# Reading a minibinder interface on archaeal NusA

The target is transcription elongation factor NusA from a Candidatus Bathyarchaeota archaeon, possibly a single domain of the protein.

Target sequence: MAGEEALLETELCHFCLKTGVLCQRCEEKLRSGKLGPSYMEIARLLLELEAKGIGALQQAHLLNVAEVGDVLVLVFKRGDLTRLRPVRGRLARALEERTGKRVHLIEGDVDERTFLEQLFWPSTLLTINKIWLPDDSVETRVILRGKKPWAKIDALKQVAKQLKGLSLRVEFVR

Starting minibinder, 64 residues: MERYVLLKLENGIIFSRYLRADSPEFERLRGEGYIPVRVESDREAYYLLYNPSPTDEFVRRLLQ

The two are predicted to dock like this:
């Protein structure tokens, strides 16, 4: 089939992405709420970009997508951003032109500290505190230093909640 | 009843939990390596929950 030439790995099968007709497995993945609501649209766009010449996507795996306001975060499998490094700028620009969003690429298959470091790039992450409160809620306190993050902190907090279920408290020191 | 903030440092993350000594989780968390710090008030508890520093004495012990 025509989709067999595209090797970008996705959480939805390529037939379902191409046709919009979801098999039971893909329908269940979307219904679970684990994939961001924009996942299908962005996955389709990446397959298009791969076909148009961004061949480094062939070895990549899109794990998730988070969209908050004008912010769009693409989550790839661990190791993929190293392979995408030569085309990262080209990929980000193409995505920004097609979506009108500010685009950032991170790896999702990493520990929590690494996730937060990527999310708040280029700020320096000093401290992470995991706080269990008496009402059984959990807060994750993040202390940043240096350059401001690439996007507004409130948007990034919502991304962290969508992707990892984290309730962030963010503090910025000079 | 005595109240505690239990603290643990693991992989660069400070884990904090506020609970009473009679909580069923108290001894389990101590067995998992949490260090109990007795507190006399909610104010003390929330200070520890939100202000642990890597240079504090309890954090230094966790690194040993």
């Amino acid at each position: 089939m025509a989709g067999e030439e595209a090797l970008l790995e996705t959480e939805l099968c390529h037939f379902c992405l191409k046709t919009g007709v979801l098999c039971q497995r893909c329908e269940e993945k979307l219904r679970s709420g684990k994939l961001g609501p924009s996942y299908m649209e962005i996955a389709r766009l990446l397959l298009e970009l791969e076909a148009k010449g961004i061949g480094a996507l062939q070895q990549a795996h899109l794990l998730n997508v988070a969209e908050v306001g004008d912010v769009l975060v693409l989550v790839f499998k661990r190791g993929d951003l190293t392979r995408l490094r030569p085309v990262r700028g080209r990929l980000a620009r193409a995505l920004e032109e097609r979506t009108g969003k500010r685009v950032h690429l991170i790896e999702g298959d990493v520990d929590e500290r690494t996730f937060l470091e990527q999310l708040f790039w280029p700020s320096t992450l000093l401290t992470i505190n995991k706080i269990w409160l008496p009402d059984d809620s959990v807060e994750t306190r993040v202390i940043l230093r240096g350059k401001k993050p690439w996007a507004k902190i409130d948007a990034l907090k919502q991304v962290a909640k969508q992707l990892k279920g984290l309730s962030l408290r963010v503090e910025f020191v000079r | 009843m005595e109240r505690y903030v239990l603290l643990k440092l693991e992989n660069g993350i400070i884990f904090s939990r506020y609970l009473r000594a009679d909580s069923p989780e108290f001894e389990r968390l101590r067995g998992e390596g949490y260090i109990p710090v007795r507190v006399e008030s909610d104010r003390e508890a929330y200070y520890l929950l939100y202000n642990p520093s890597p240079t504090d004495e309890f954090v230094r012990r966790l690194l040993q």

The site centres on a target strand running from Thr127 to Leu133, followed by Pro134 in a loop. The target also contributes Glu139, Arg141 and Arg169 from strands, and Glu112 and Arg113 from a helix.

None of these binders has been made or assayed, so every structure and outcome is a prediction. Each candidate is built on and compared with the reference, the best design so far. Substitutions are always in the binder, and residues numbered above 100 always belong to the target.

## The binder's second helix

The first candidate, p.Tyr46His + p.Tyr50Phe, is a poorer predicted binder than the starting design. It puts a smaller, polar ring at position 46 and removes the hydroxyl at position 50. Neither design can be placed reliably on the target, so contacts cannot explain the difference.

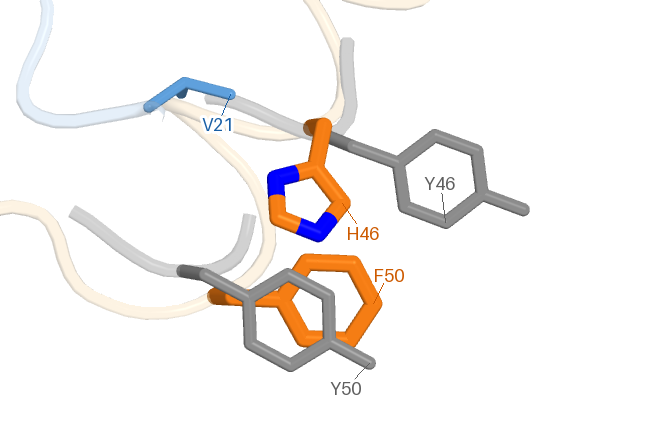
The p.Tyr46His + p.Tyr50Phe pair is shown with target Val21, the old binder overlaid on the new pose, with old side chains gray, new ones orange and target residues blue. Throughout, dashed lines are the polar contacts of just the one model drawn; the text follows the consensus of the predictions, so the two can differ.

With p.Tyr46Arg + p.Leu49Phe, computed binding goes down. The helix trades one aromatic ring for a positive charge and gains another in place of leucine, and its position on the target remains uncertain.

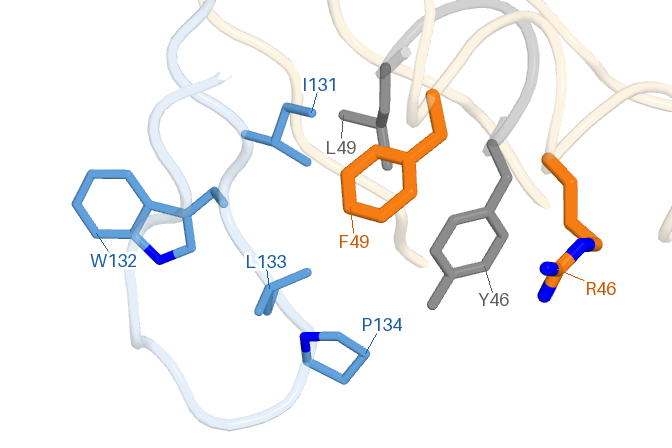
The p.Tyr46Arg + p.Leu49Phe pair appears with target Ile131, Trp132, Leu133 and Pro134.

On its own, p.Tyr50Arg is disfavored by the calculation. A flexible, charged chain seems a poor replacement for this ring, although there is no dependable pose to show why.

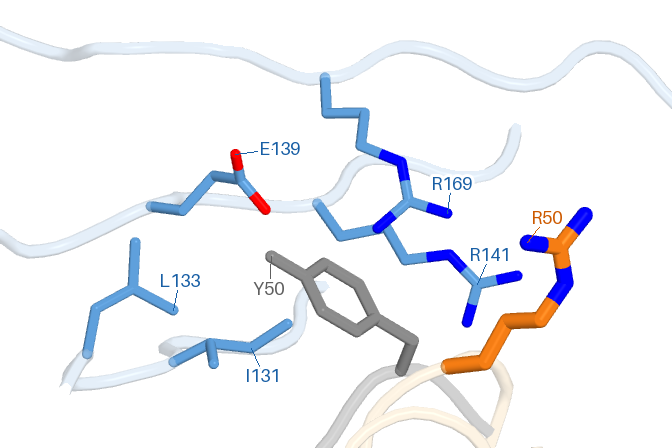
Target Ile131, Leu133, Glu139, Arg141 and Arg169 are drawn around p.Tyr50Arg.

For p.Ile13Phe + p.Tyr50His, predicted affinity decreases. This enlarges a side chain in the binder's second strand and shrinks the ring at position 50, again without a settled binding mode. Either change could be responsible, and the starting design remains the reference.

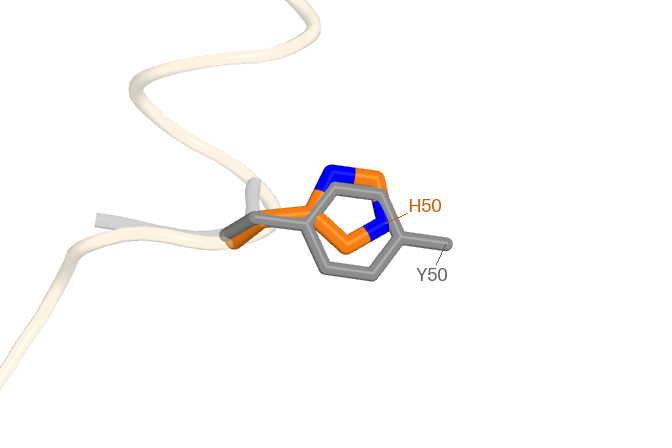
This view of p.Tyr50His overlays the old binder on the new pose, with no target residue near enough to draw.

## The second strand and the loop after the helix

The pair p.Arg17Tyr + p.Asn51Val leaves computed binding about level and is not kept. An aromatic ring in the strand and a small hydrophobic residue in the loop still yield no trustworthy placement.

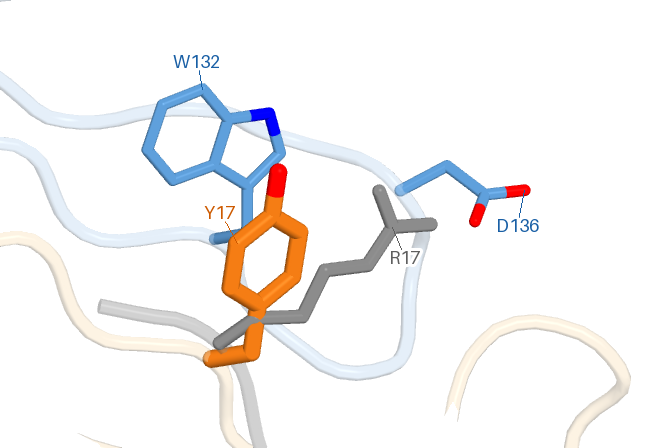
Here p.Arg17Tyr is shown with target Trp132 and Asp136.

At the same positions, p.Arg17His + p.Asn51Ser increases predicted affinity and becomes the reference. A credible pose emerges, with binder His17 resting against target Trp132 and Ser51 grazing target Arg141. A compact ring may suit the tryptophan better than long arginine or larger tyrosine does. However, position 51 differs in each of these designs too, so histidine cannot take sole credit.

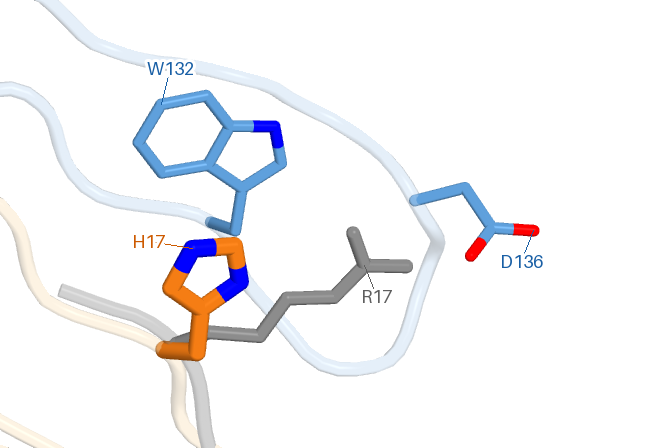
Target Trp132 and Asp136 accompany p.Arg17His.

Next, p.Ser51Glu makes computed binding go down. Serine's light contact with target Arg141 gives way to a complex that cannot be modelled with confidence. Glutamate might look like a natural partner for arginine, but a salt bridge needs suitable geometry as well as opposite charges.

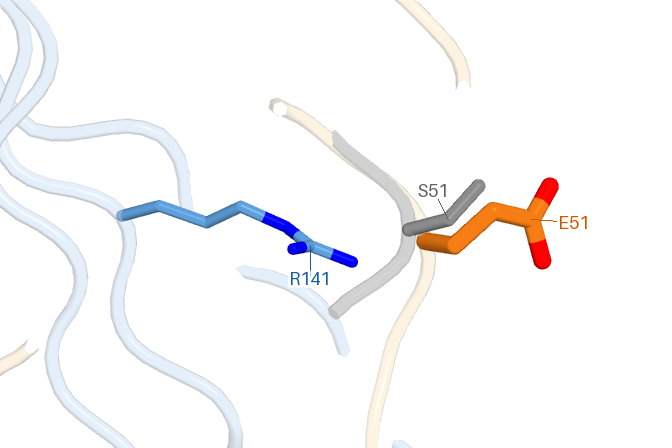
The substitution p.Ser51Glu is drawn with target Arg141.

With p.Pro52Val, predicted affinity is essentially unchanged, and the reference stays. The loop backbone keeps its hydrogen bond to target Arg141 and adds one to Asn129, while binder Tyr46 meets target Leu133. Losing proline's rigidity may offset these additions.

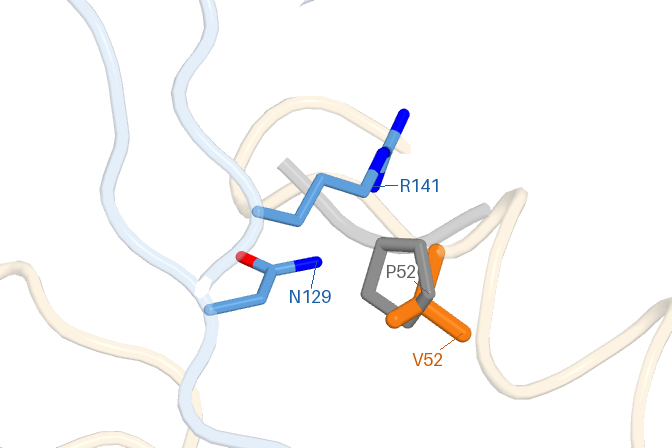
Target Asn129 and Arg141 are shown beside p.Pro52Val.

The candidate p.Ile14Phe + p.Leu49Arg is strongly disfavored by the calculation. In the reference, Ile14 forms backbone hydrogen bonds with the backbones of target Ile128 and Lys130, as neighboring strands do in a sheet, and lies against Asn129. Binder Leu49 covers target Ile131. After the substitutions, no reliable pose remains. A bulky ring could disturb the strand pairing, or a charge could spoil the hydrophobic contact, and this candidate cannot separate the two.

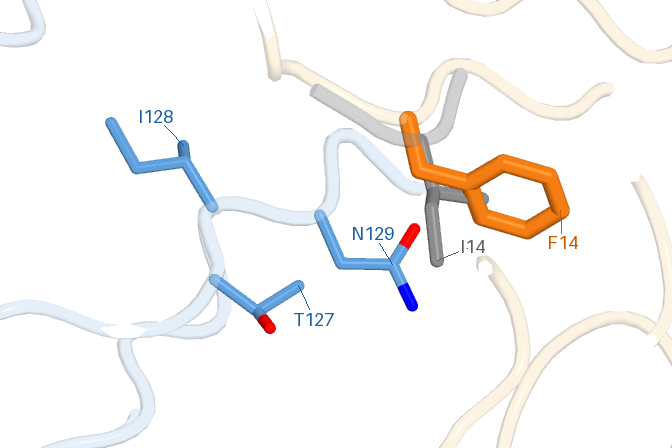
This close-up shows p.Ile14Phe with target Thr127, Ile128 and Asn129.

Further along the loop, p.Pro54Met gives a better predicted binder and is carried forward. Proline sits against target Thr127, whereas methionine only brushes Thr127, Asn129 and Arg141, and binder Pro52 loses its backbone hydrogen bond to Arg141. Elsewhere, the Gly12 backbone gains a hydrogen bond to target Arg113, Ile13 reaches Lys130, and Ser16 hydrogen-bonds to Asn129. The benefit may be indirect, with the altered loop letting the binder's strand settle more closely.

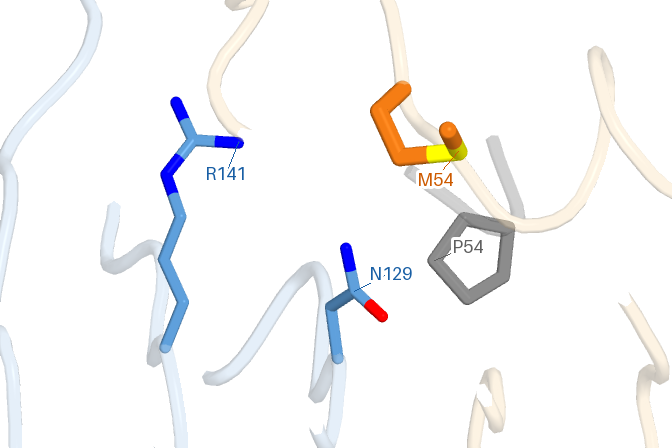
The old binder is overlaid on the new pose to show p.Pro54Met with target Asn129 and Arg141.

Restoring two starting residues with p.His17Arg + p.Ser51Asn sends computed binding sharply down. Position 17 still lies against target Trp132, and the backbone at 51 hydrogen-bonds to target Arg141 both before and after. These contacts do not explain the loss, but the result supports keeping histidine and serine as a pair.

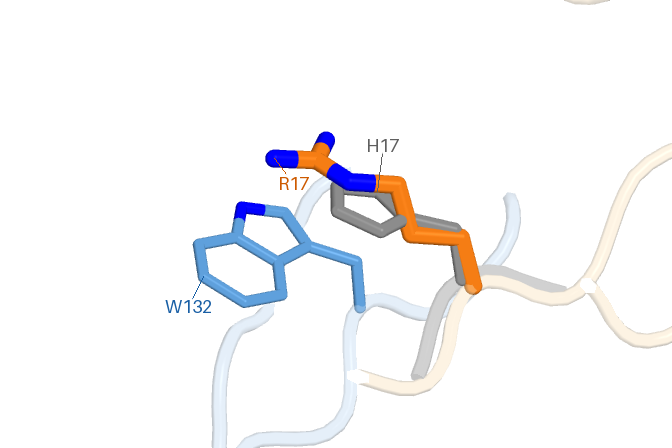
Target Trp132 is drawn next to p.His17Arg.

## Contacts around target Trp132 and Leu133

The combination p.Tyr46Phe + p.Thr55Asn is favored by the calculation and becomes the reference. Tyr46 has no persistent partner, while Phe46 nestles against target Leu133. Loop position 55 skims target Thr127 with either side chain. Removing a hydroxyl plausibly suits the ring to a nonpolar neighbor, though a contribution from Asn55 cannot be excluded.

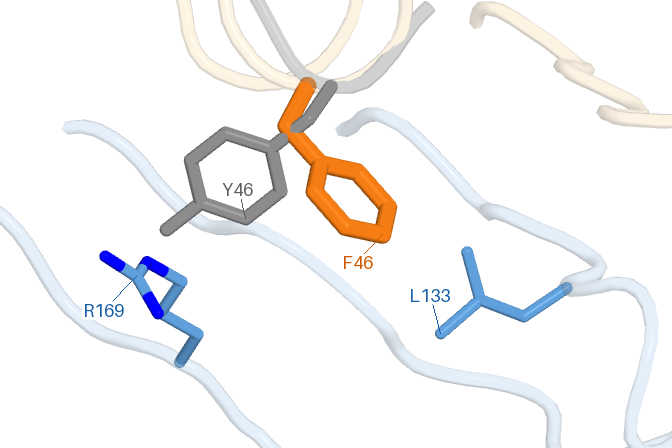
Here p.Tyr46Phe appears with target Leu133 and Arg169.

With p.Phe15Leu + p.Tyr47Ala, computed binding goes up, and both substitutions are kept. In the strand, Phe15 contacts target Lys130 and Trp132, whereas the smaller leucine retains only Trp132. Helix position 47 makes no lasting target contact in either form. Binder Ile13 also leaves Lys130, and the Leu49 backbone gains a hydrogen bond to target Arg141. Trimming bulk may let the helix seat better, but neither substitution is tested alone.

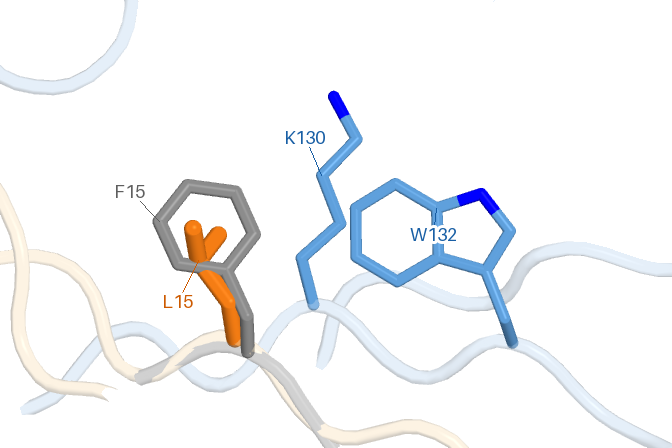
Target Lys130 and Trp132 frame p.Phe15Leu.

## Along the paired strands

For p.Gly12Met + p.Met54Gln, predicted affinity decreases steeply. Glycine's backbone hydrogen bond to target Arg113 is replaced by glancing contacts with Arg113 and Ile128, and Gln54 has no stable contact with the target. Binder Leu49 and Ser51 lose their backbone bonds to Arg141, although Ile13 and Leu15 now touch Lys130. Glycine permits backbone angles that other residues resist, which may matter in this loop, but the more polar residue at 54 could also contribute.

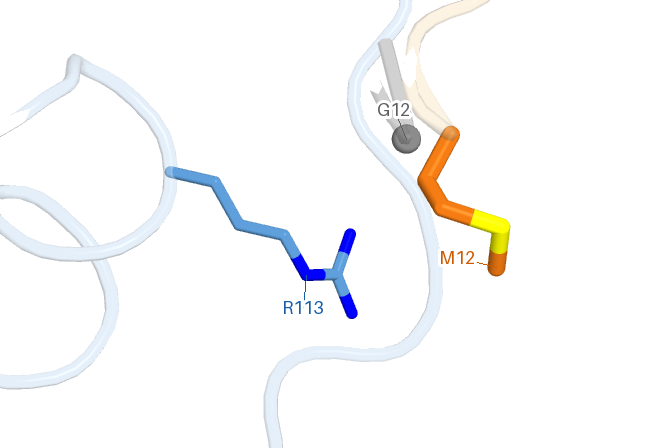
The substitution p.Gly12Met is shown with target Arg113.

The single substitution p.Ile14Val produces a much poorer predicted binder. Valine, just one carbon smaller, preserves the backbone pairing with target Ile128 and Lys130 and the contact with Asn129. Yet Gly12 loses its bond to target Arg113 and Phe46 leaves Leu133, while Ile13 and Leu15 pick up Lys130. Isoleucine's exact shape may help set the orientation of the whole binder.

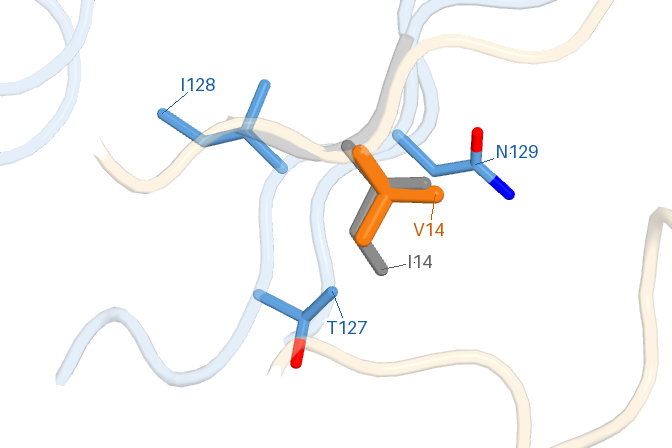
Target Thr127, Ile128 and Asn129 are drawn around p.Ile14Val.

With p.His17Arg + p.Leu49Met, computed binding goes down. Arg17 still meets target Trp132, and Met49 keeps the Ile131 contact and the backbone bond to Asn129, but not the one to Arg141. Binder Tyr18 loses both its backbone pairing with Trp132 and its contact with Pro134. New contacts from Phe46 to Pro134, and from Ile13 and Leu15 to Lys130, apparently fail to compensate. This end of the strand pairing may be loosening, through either substitution.

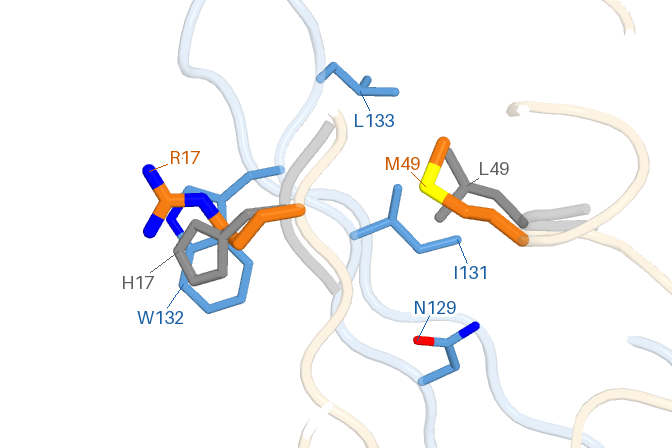
The p.His17Arg + p.Leu49Met pair appears with target Asn129, Ile131, Trp132 and Leu133.

The substitution p.Ile13Gln is heavily disfavored by the calculation. Isoleucine lies against target Glu112 and Ile128, while glutamine keeps only Ile128. The hydrogen bonds from Gly12 to Arg113 and from Ser16 to Asn129 disappear, as does the contact between Phe46 and Leu133, although Leu15 gains Lys130. A branched hydrophobic side chain probably steadies this strand better than a flexible polar one.

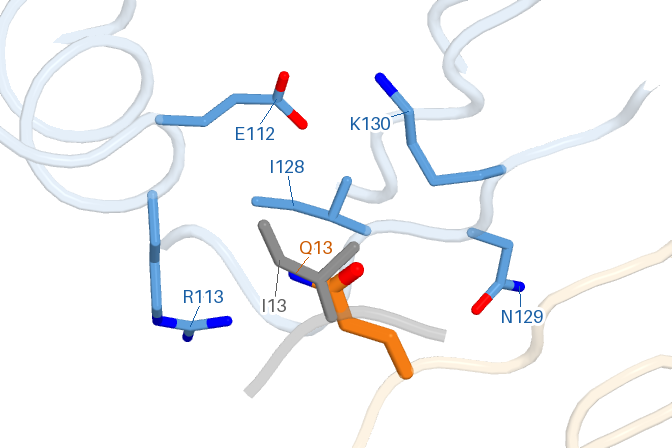
This view shows p.Ile13Gln with target Glu112, Arg113, Ile128, Asn129 and Lys130.

## The whole interface

The best design carries p.Phe15Leu + p.Arg17His + p.Tyr46Phe + p.Tyr47Ala + p.Asn51Ser + p.Pro54Met + p.Thr55Asn. It is a far better predicted binder than the starting design, and its interface is modelled with confidence.

Best design: MERYVLLKLENGIILSHYLRADSPEFERLRGEGYIPVRVESDREAFALLYSPSMNDEFVRRLLQ

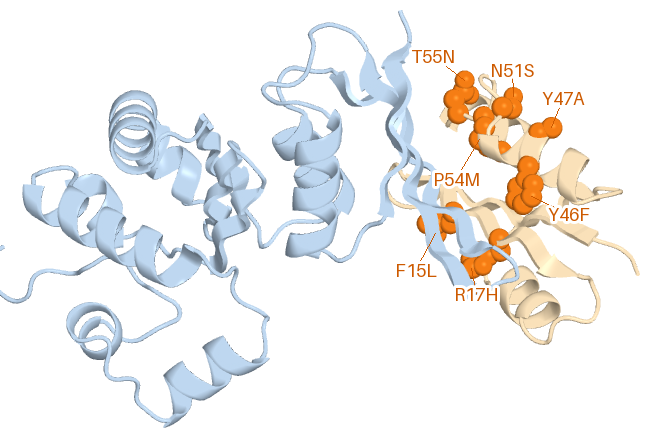
The whole complex shows the target in pale blue and the binder in pale orange, with side chains that differ from the start as orange spheres.

The predictions favor a binder that pairs a strand with the target's, joining the backbones of binder Ile14, Ser16 and Tyr18 to target Ile128, Lys130 and Trp132. They prefer isoleucine at both 13 and 14. The favored combinations also have glycine at 12 beside target Arg113, serine at 16 bonding to Asn129, and moderately sized leucine and histidine at 15 and 17 against Trp132.

On the helix, the favored design places hydrophobic Phe46 and Leu49 on target Leu133 and Ile131, respectively. Binder Tyr50 lies among Ile131, Glu139, Arg141 and Arg169 and hydrogen-bonds to Glu139, suggesting a place for a ring with a polar tip. The backbone at 49 to 51 bonds to target Arg141, and the preferred loop has a small serine at 51 and methionine at 54.

The calculations argue against glutamine at 13, valine at 14, arginine at 50 and glutamate at 51. Less directly, since these come in pairs, they discourage replacing Gly12 or Leu49 and restoring arginine at 17. Extra side-chain contact with target Lys130 is no reliable sign of progress: predicted binding is best when the strand and helix both hold their contacts.